Our target is the bacterial putative tautomerase YrdN: MPFVRISLLRGKSPEYLRAVSDNIHRALVETFNVPHADRFQVIHQHEPAELIFDRNYLAGPRSDDFALFAITAGKPRSTQVRQAFFKRAAELLGQSPGIRPEDIMIVVTTTSPDEWSFGDGRAQMSEPGWEAQAFGSAA

And our starting design is a minibinder of 65 residues: SKPLEFLYKKKFSIIKQIAAVEARIKKNGGASEKDRKELFKLNYNLDDVTYYIEFAIKREEKANQ

Predicted complex (target, then binder):
């Protein structure tokens, strides 16, 4: 149940954006144990006045390749699991499309499974059989 | 309840799998990279099922009053 908002400056190629999308999802699959089909993302491409970031706060120097990942998670994970995710995301994005680690900022916000509707006006994780859905009985 | 029965059964299975990996590590005199990755995933699943047991208990308590 991760929802990913990806914010970066306008001007990247479709191939660059696809690599960002694919590799942040791969990091979630590998570390957050997200099923492959559980992929919901929005890419926000900004003019410079619309994406404001410090070049040096706690990491840097940040460049115009700065990318912010806001992850809304459907359940808690441990600090160790989040640390593994941050590390893996930086590795994969560094390989493709080639984003420097100082340009990658990630924030995780945790929600409860019953705060999600995947459609139909239903809260699927509140319905009978939700426990099998939670573990991806389709694994 | 059906949700709690499912979840406790899954928790028991995960605990048995962890014990098997730990026994293998002890027999081999150390953890391989494969062993460490397997334990990482099993410990994730143990934490996950433990969370969902608590979630189910709270939900069932609310349904009862």
């Amino acid at each position: 149940m991760p929802f990913v908002r990806i914010s970066l400056l306008r001007g990247k190629s479709p191939e660059y954006l696809r690599a960002v999308s694919d590799n942040i999802h791969r990091a979630l699959v590998e570390t957050f144990n997200v099923p492959h089909a559980d992929r919901f993302q929005v890419i926000h491409q900004h003019e410079p006045a619309e994406l404001i970031f410090d070049r040096n706060y706690l990491a840097g120097p940040r460049s115009d390749d700065f990318a912010l990942f806001a992850i809304t998670a459907g359940k808690p994970r441990s600090t160790q699991v989040r640390q593994a995710f941050f590390k893996r995301a930086a590795e994969l994005l560094g390989q493709s499309p080639g984003i420097r680690p100082e340009d990658i900022m990630i924030v995780v916000t945790t929600t409860s499974p019953d705060e999600w509707s995947f459609g139909d006006g239903r809260a699927q994780m509140s319905e009978p059989g939700w426990e099998a859905q939670a573990f991806g009985s389709a694994a | 309840s059906k949700p709690l029965e499912f979840l406790y059964k899954k928790k028991f299975s995960i605990i048995k799998q962890i014990a098997a990996v730990e026994a293998r590590i002890k027999k081999n005199g150390g953890a391989s990279e494969k062993d460490r990755k397997e334990l990482f995933k099993l410990n994730y699943n143990l934490d996950d099922v433990t969370y969902y047991i608590e979630f189910a208990i709270k939900r069932e308590e609310k349904a009862n009053q």

Let's walk along the site. At one end, a target helix presents Trp130, Glu131 and Phe135, which meet Pro3, Phe6, Leu7 and Lys10 from the binder's first helix. The binder's second helix covers the same two aromatic rings with residues including Val49, Tyr52, Phe55 and Ala56. In the middle, target Lys75 pairs with binder Asp48, close to target Pro76 and Pro113. At the other end, binder Phe40, Tyr44 and Asn45 face a patch around target Asn33, Val81 and Ala84.

All the structures and binding outcomes here are computed, and none has been measured. We build each variant on the best design so far, which we call the parent.

We begin with Glu38 to Arg in the binder's second helix, a mutation predicted to be harmful for binding. Neither side chain has a steady contact with the target. Elsewhere, binder Lys41 gains a hydrogen bond to target Asn33, while binder Pro3 shifts from target Trp130 and Glu131 to Pro128, and binder Lys10 leaves target Phe135. The charge reversal may act indirectly, but the contacts offer no clear explanation. We keep Glu38.

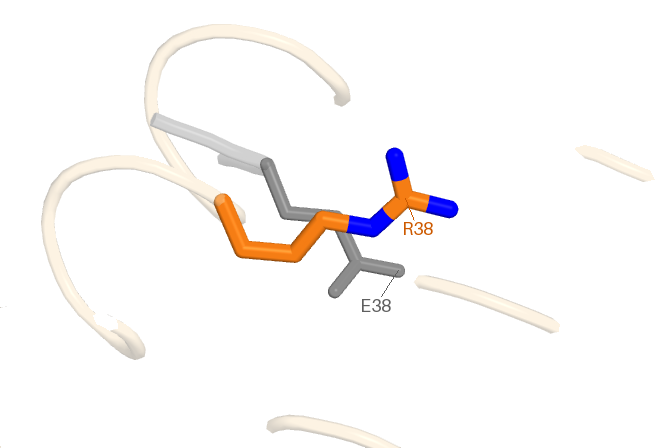
Binder Glu38 to Arg, with the old side chain in gray and the new in orange; target residues, blue in these close-ups, are too distant to appear here. Here and below, any dashes link polar atoms that lie close in one sampled model; the discussion ignores those that don't recur across predictions.

With Tyr51 to Val, modelled binding moves sharply downward from the parent. The binder's tyrosine lies against target Lys75, Pro76 and Pro113, and an aromatic face is a good partner for proline rings and the carbon chain of a lysine. With valine, the binder cannot be placed reliably. The likely reason is that such a short side chain cannot span those three residues, so Tyr51 stays.

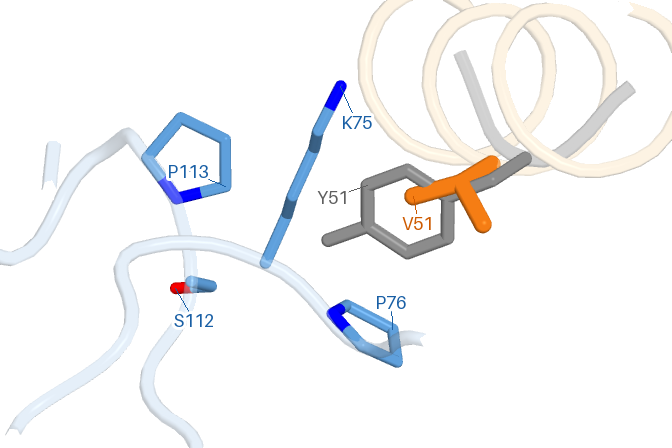
Binder Tyr51 to Val, beside target Lys75, Pro76 and Pro113.

Now take Phe55 to Gln on the binder: predicted affinity decreases. Phenylalanine rests against target Pro113, Asp114 and Trp130, whereas glutamine only grazes target Glu131. New polar contacts appear, including a salt bridge from binder Arg59 to that glutamate, but binder Pro3 and Phe6 lose packing. The polar gains apparently cannot make up for the missing ring, and we retain Phe55.

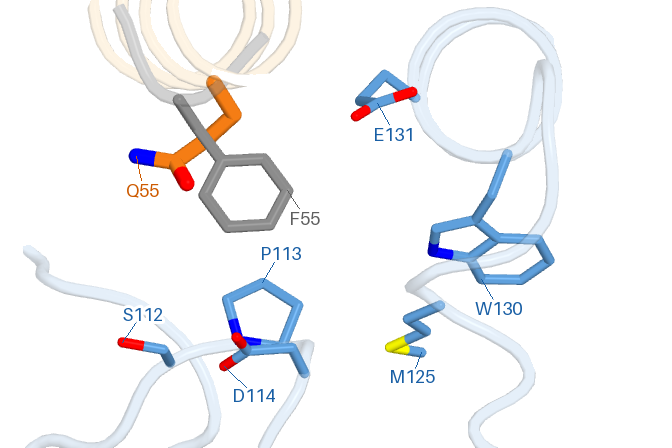
Binder Phe55 to Gln, with target Pro113, Asp114, Trp130 and Glu131.

For binding to the target, Ala56 to Leu is predicted to be very harmful. The binder's alanine sets its single methyl group against target Trp130, and the leucine variant has no dependable bound arrangement. We can infer that space is tight here, and that extra hydrophobic bulk would push the helix away from the tryptophan. Alanine stays.

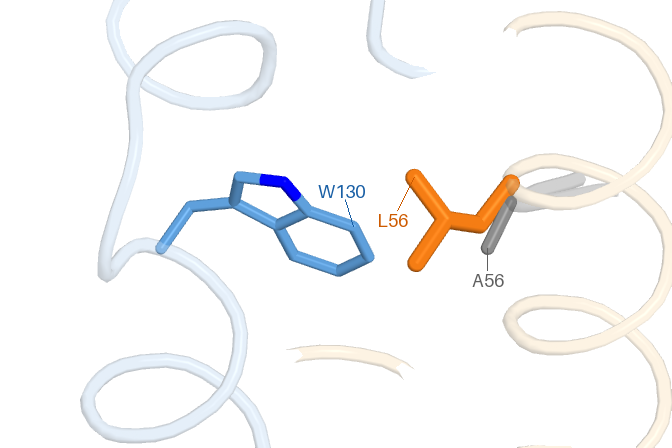
Binder Ala56 to Leu, next to target Trp130.

After Phe40 to Val, computed binding moves downward. In the parent, this binder ring covers target Val81 and Ala84, a small hydrophobic patch on a helix. Valine is hydrophobic too, but probably lacks the reach. The variant's placement is too uncertain for us to read new contacts, and we keep the phenylalanine.

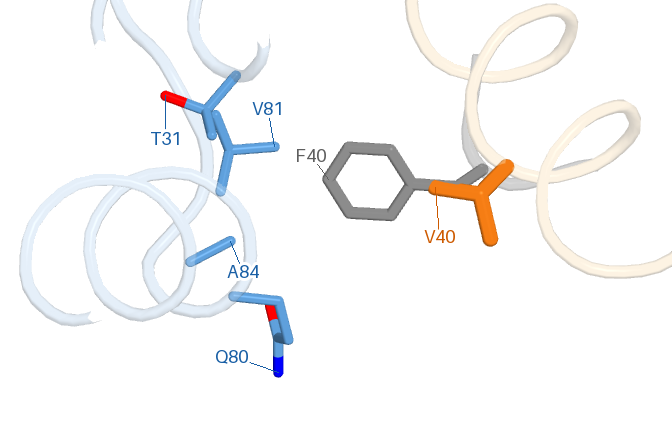
Binder Phe40 to Val, with target Thr31, Gln80, Val81 and Ala84.

The next variant carries Val49 to Tyr, and its expected affinity is lower than the parent's. The binder's valine fits against target Phe135; with tyrosine, no convincing complex emerges. As at binder position 56, a compact side chain already touches a target ring, so a larger one may simply crowd it. Our parent is still the starting design.

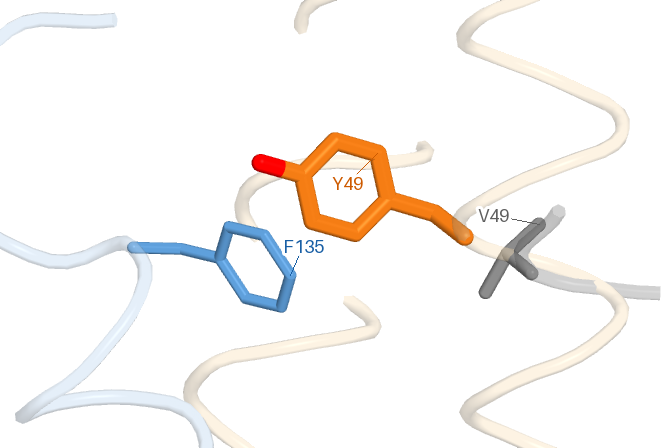
Binder Val49 to Tyr, next to target Phe135.

Tyr44 to Val is predicted to be beneficial for binding. The binder's tyrosine touches target Phe32, Asn33 and Val81, and makes hydrogen bonds to the target's Arg77 and Phe32 backbone. Valine keeps only the packing against Asn33. Why might that help? One helical turn away, binder Lys41 gains a hydrogen bond to the same asparagine. Farther off, binder Tyr52 trades target Ala134 for Met125, and binder Pro3 moves from target Trp130 and Glu131 to Pro128.

Perhaps the smaller side chain lets the helix settle more comfortably against the target loop. The Lys41 bond is unlikely to be the whole story, since it also appears with Glu38 to Arg. We carry Val44 forward in the new parent.

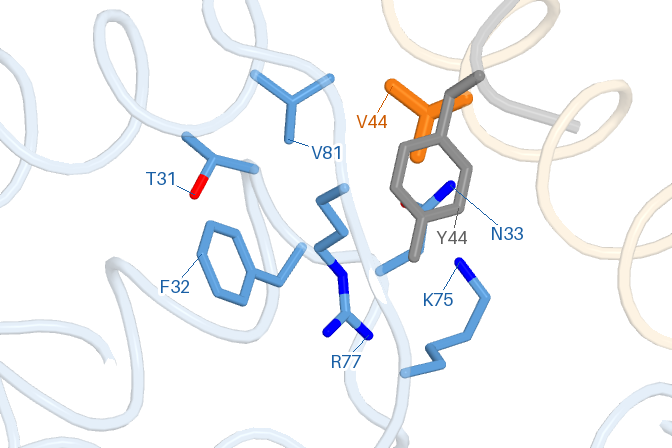
Binder Tyr44 to Val, among target Phe32, Asn33, Arg77 and Val81.

On that parent, Leu46 to His moves modelled binding neither up nor down. This binder position is on the second helix, yet neither residue engages the target steadily, which probably explains why a more polar side chain makes little difference. We leave the leucine in place.

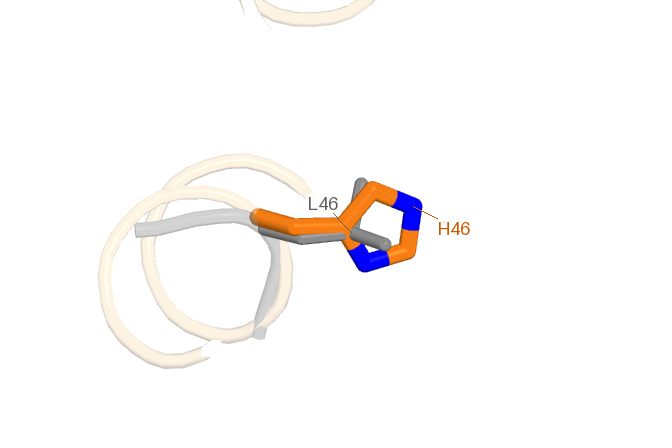
Binder Leu46 to His, with no target residue near enough to show.

Over on the binder's first helix we have Pro3 to Arg, and predicted affinity falls. The parent's proline touches target Pro128. Arginine instead lies along target Trp130 and Glu131 and forms a salt bridge with the glutamate. However, binder Phe6 loses target Phe135, and binder Phe55 and Arg59 both lose their hold on target Met125. Accommodating the long side chain may cost more than an exposed charge pair returns, so we set this variant aside.

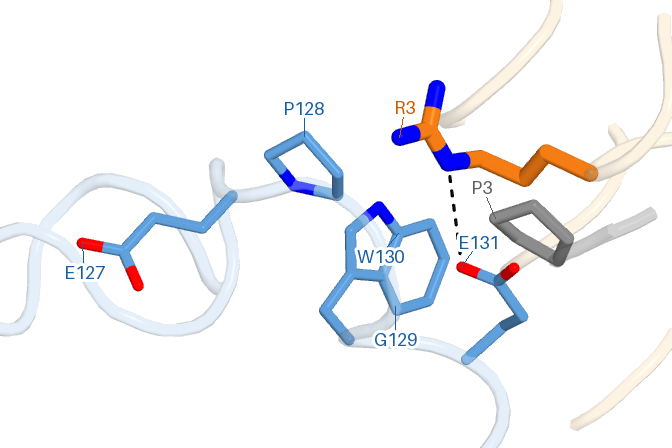
Binder Pro3 to Arg, with target Pro128, Trp130 and Glu131.

Lys41 to Trp is computed to harm binding. In the parent, this binder lysine hydrogen bonds to the backbone of target Glu30, and holds target Asn33 through both its side chain and its backbone. Tryptophan exchanges all of that for packing against target Ala138. Binder Asp48 picks up a bond to target Asn33, but binder Phe40 loses target Thr31. This polar corner seems to suit a flexible hydrogen bond donor better than a bulky ring, and Lys41 stays.

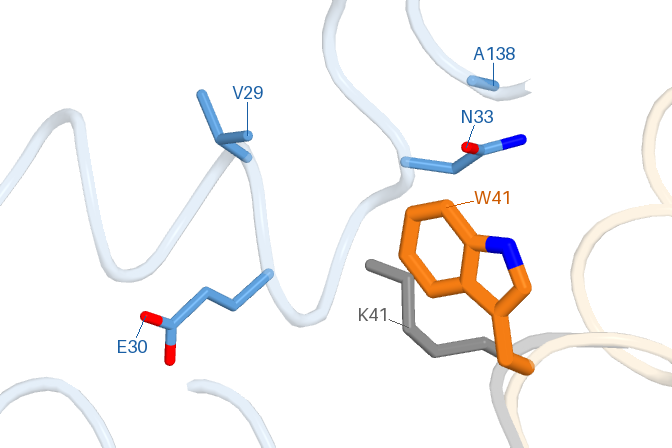
Binder Lys41 to Trp, with target Val29, Glu30, Asn33 and Ala138.

With Ser13 to Glu, predicted binding stays about level with the parent. Neither side chain at this position in the binder's first helix makes a lasting target contact, so the added charge has no evident partner. Binder Phe55 gains packing against target Trp130, to no clear effect. We keep the serine.

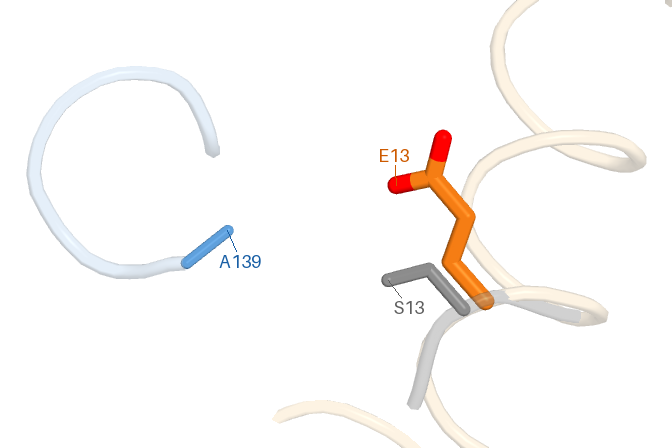
Binder Ser13 to Glu, near target Ala139.

Now consider Tyr52 to Glu on the binder: computed affinity drops far below the parent's. The tyrosine touches target Lys75, Pro113, Met125, Trp130 and Phe135, linking the middle of the site to its aromatic end. Glutamate offers only a salt bridge to Lys75, and binder Leu7 and Asp48 also come away from target Phe135. We are probably paying twice, by removing a broad packing surface and by putting a charge among largely nonpolar neighbours. Tyr52 remains.

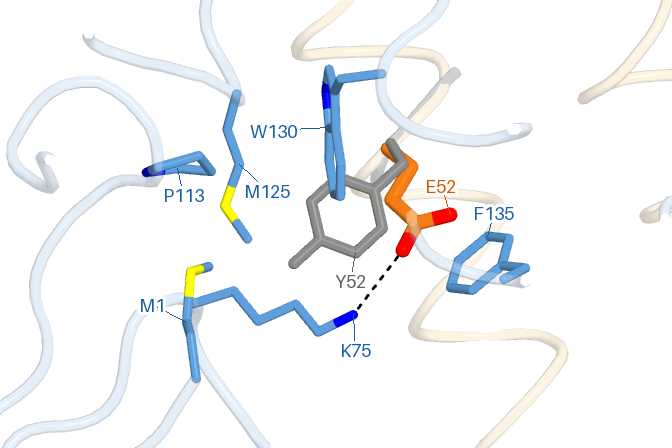
Binder Tyr52 to Glu, among target Lys75, Pro113, Met125, Trp130 and Phe135.

Back at the binder's amino terminus, Pro3 to Thr is predicted to benefit binding. The contact moves from target Pro128 to Trp130 and Glu131. Binder Lys41 adds packing against target Asn33, and binder Tyr52 gains a hydrogen bond to target Lys75 while trading target Met125 for Ala134. Binder Phe6 and Leu7, meanwhile, let go of target Phe135.

Remember that arginine reaches the same tryptophan and glutamate with the opposite result, so reaching them is not enough. A small polar residue may fit there with less disturbance to the second helix. Thr3 joins Val44 in the parent.

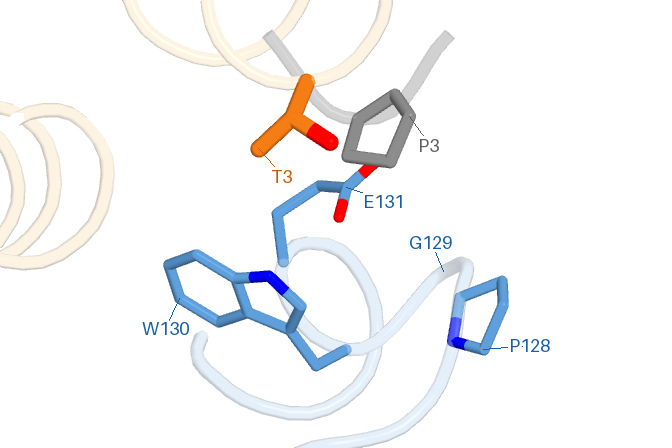
Binder Pro3 to Thr, with target Pro128, Gly129, Trp130 and Glu131.

After Phe55 to Tyr, modelled binding is essentially unchanged. The binder's ring still rests on target Pro113, Asp114 and Trp130, and tyrosine adds a hydrogen bond to the backbone of target Met125. Binder Arg59 gives up its own bond to that backbone and turns to target Ser126. Taken with the glutamine variant, this suggests that the ring matters more than an added polar group. We stay with phenylalanine.

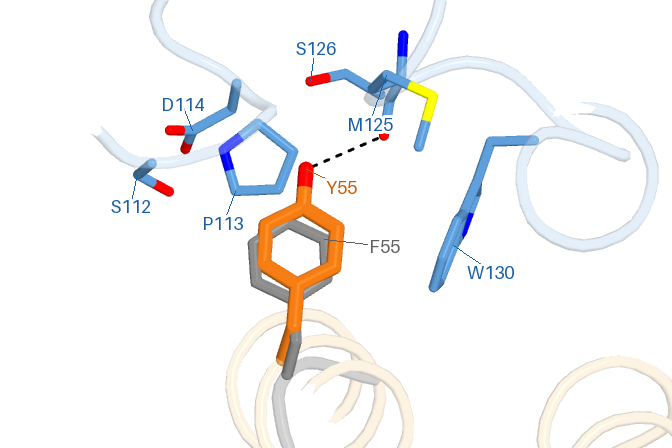
Binder Phe55 to Tyr, with target Pro113, Asp114, Met125, Ser126 and Trp130.

The variant with Gln17 to Lys roughly matches the parent in predicted affinity. Neither residue at this spot on the binder's first helix has a steady partner on the target, so the new positive charge is presumably too remote to matter. We keep Gln17.

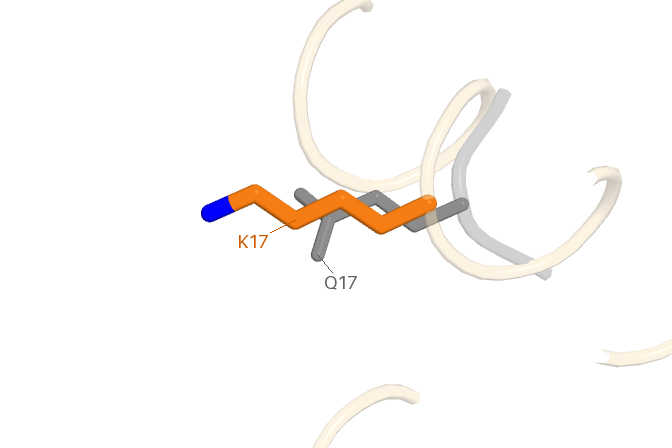
Binder Gln17 to Lys, with no target residue close enough to appear.

For binding to the target, Asp47 to Glu is predicted to be beneficial. The aspartate, on the binder's second helix, has no steady target contact, while glutamate forms a hydrogen bond to Ser78 in a target loop. The charge is the same, so the likely explanation is reach: one more methylene brings the carboxylate to the serine. We adopt Glu47.

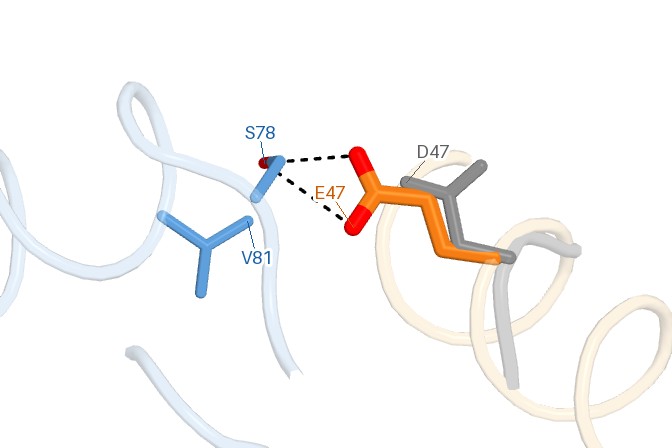
Binder Asp47 to Glu, beside target Ser78 and Val81.

That gives us our best design, which combines Pro3 to Thr, Tyr44 to Val and Asp47 to Glu. Its interface is modelled with confidence, and it is predicted to bind far better than the starting design.

Here is its sequence: SKTLEFLYKKKFSIIKQIAAVEARIKKNGGASEKDRKELFKLNVNLEDVTYYIEFAIKREEKANQ

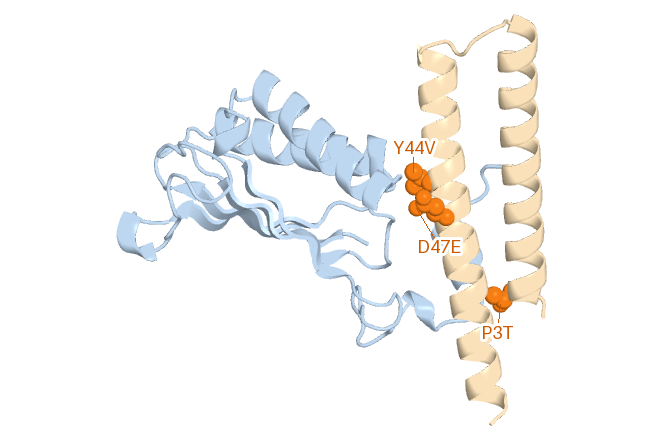
The whole final complex, with the target in pale blue, the binder in pale orange and the side chains that differ from the start as orange spheres.

So what does this target want from a binder? The predictions favor an interface carried mainly by the second helix, with aromatic side chains where there is a broad surface to cover. Binder Tyr51 lies on target Lys75, Pro76 and Pro113, binder Tyr52 and Phe55 gather around target Trp130, and binder Phe40 reaches target Thr31 and Ala84. Alongside those rings, they favor compact binder residues: Val44 against target Asn33 and Val81, Val49 against target Phe135, and Ala56 against target Trp130.

Around that core, the predictions favor polar side chains of suitable length, with binder Lys41 at target Asn33, binder Glu47 at target Ser78 and binder Thr3 at target Glu131. Binder Asn45, Asp48 and Arg59 also make polar contacts, though no variant tests them. The mutations at binder positions 13, 17 and 46 matter little, but the charge reversal at 38 warns us that a position without contacts is not always free to change. The things to avoid in the binder are shrinking its interface rings, adding bulk at positions 41, 49 or 56, and giving up good packing for the sake of a salt bridge.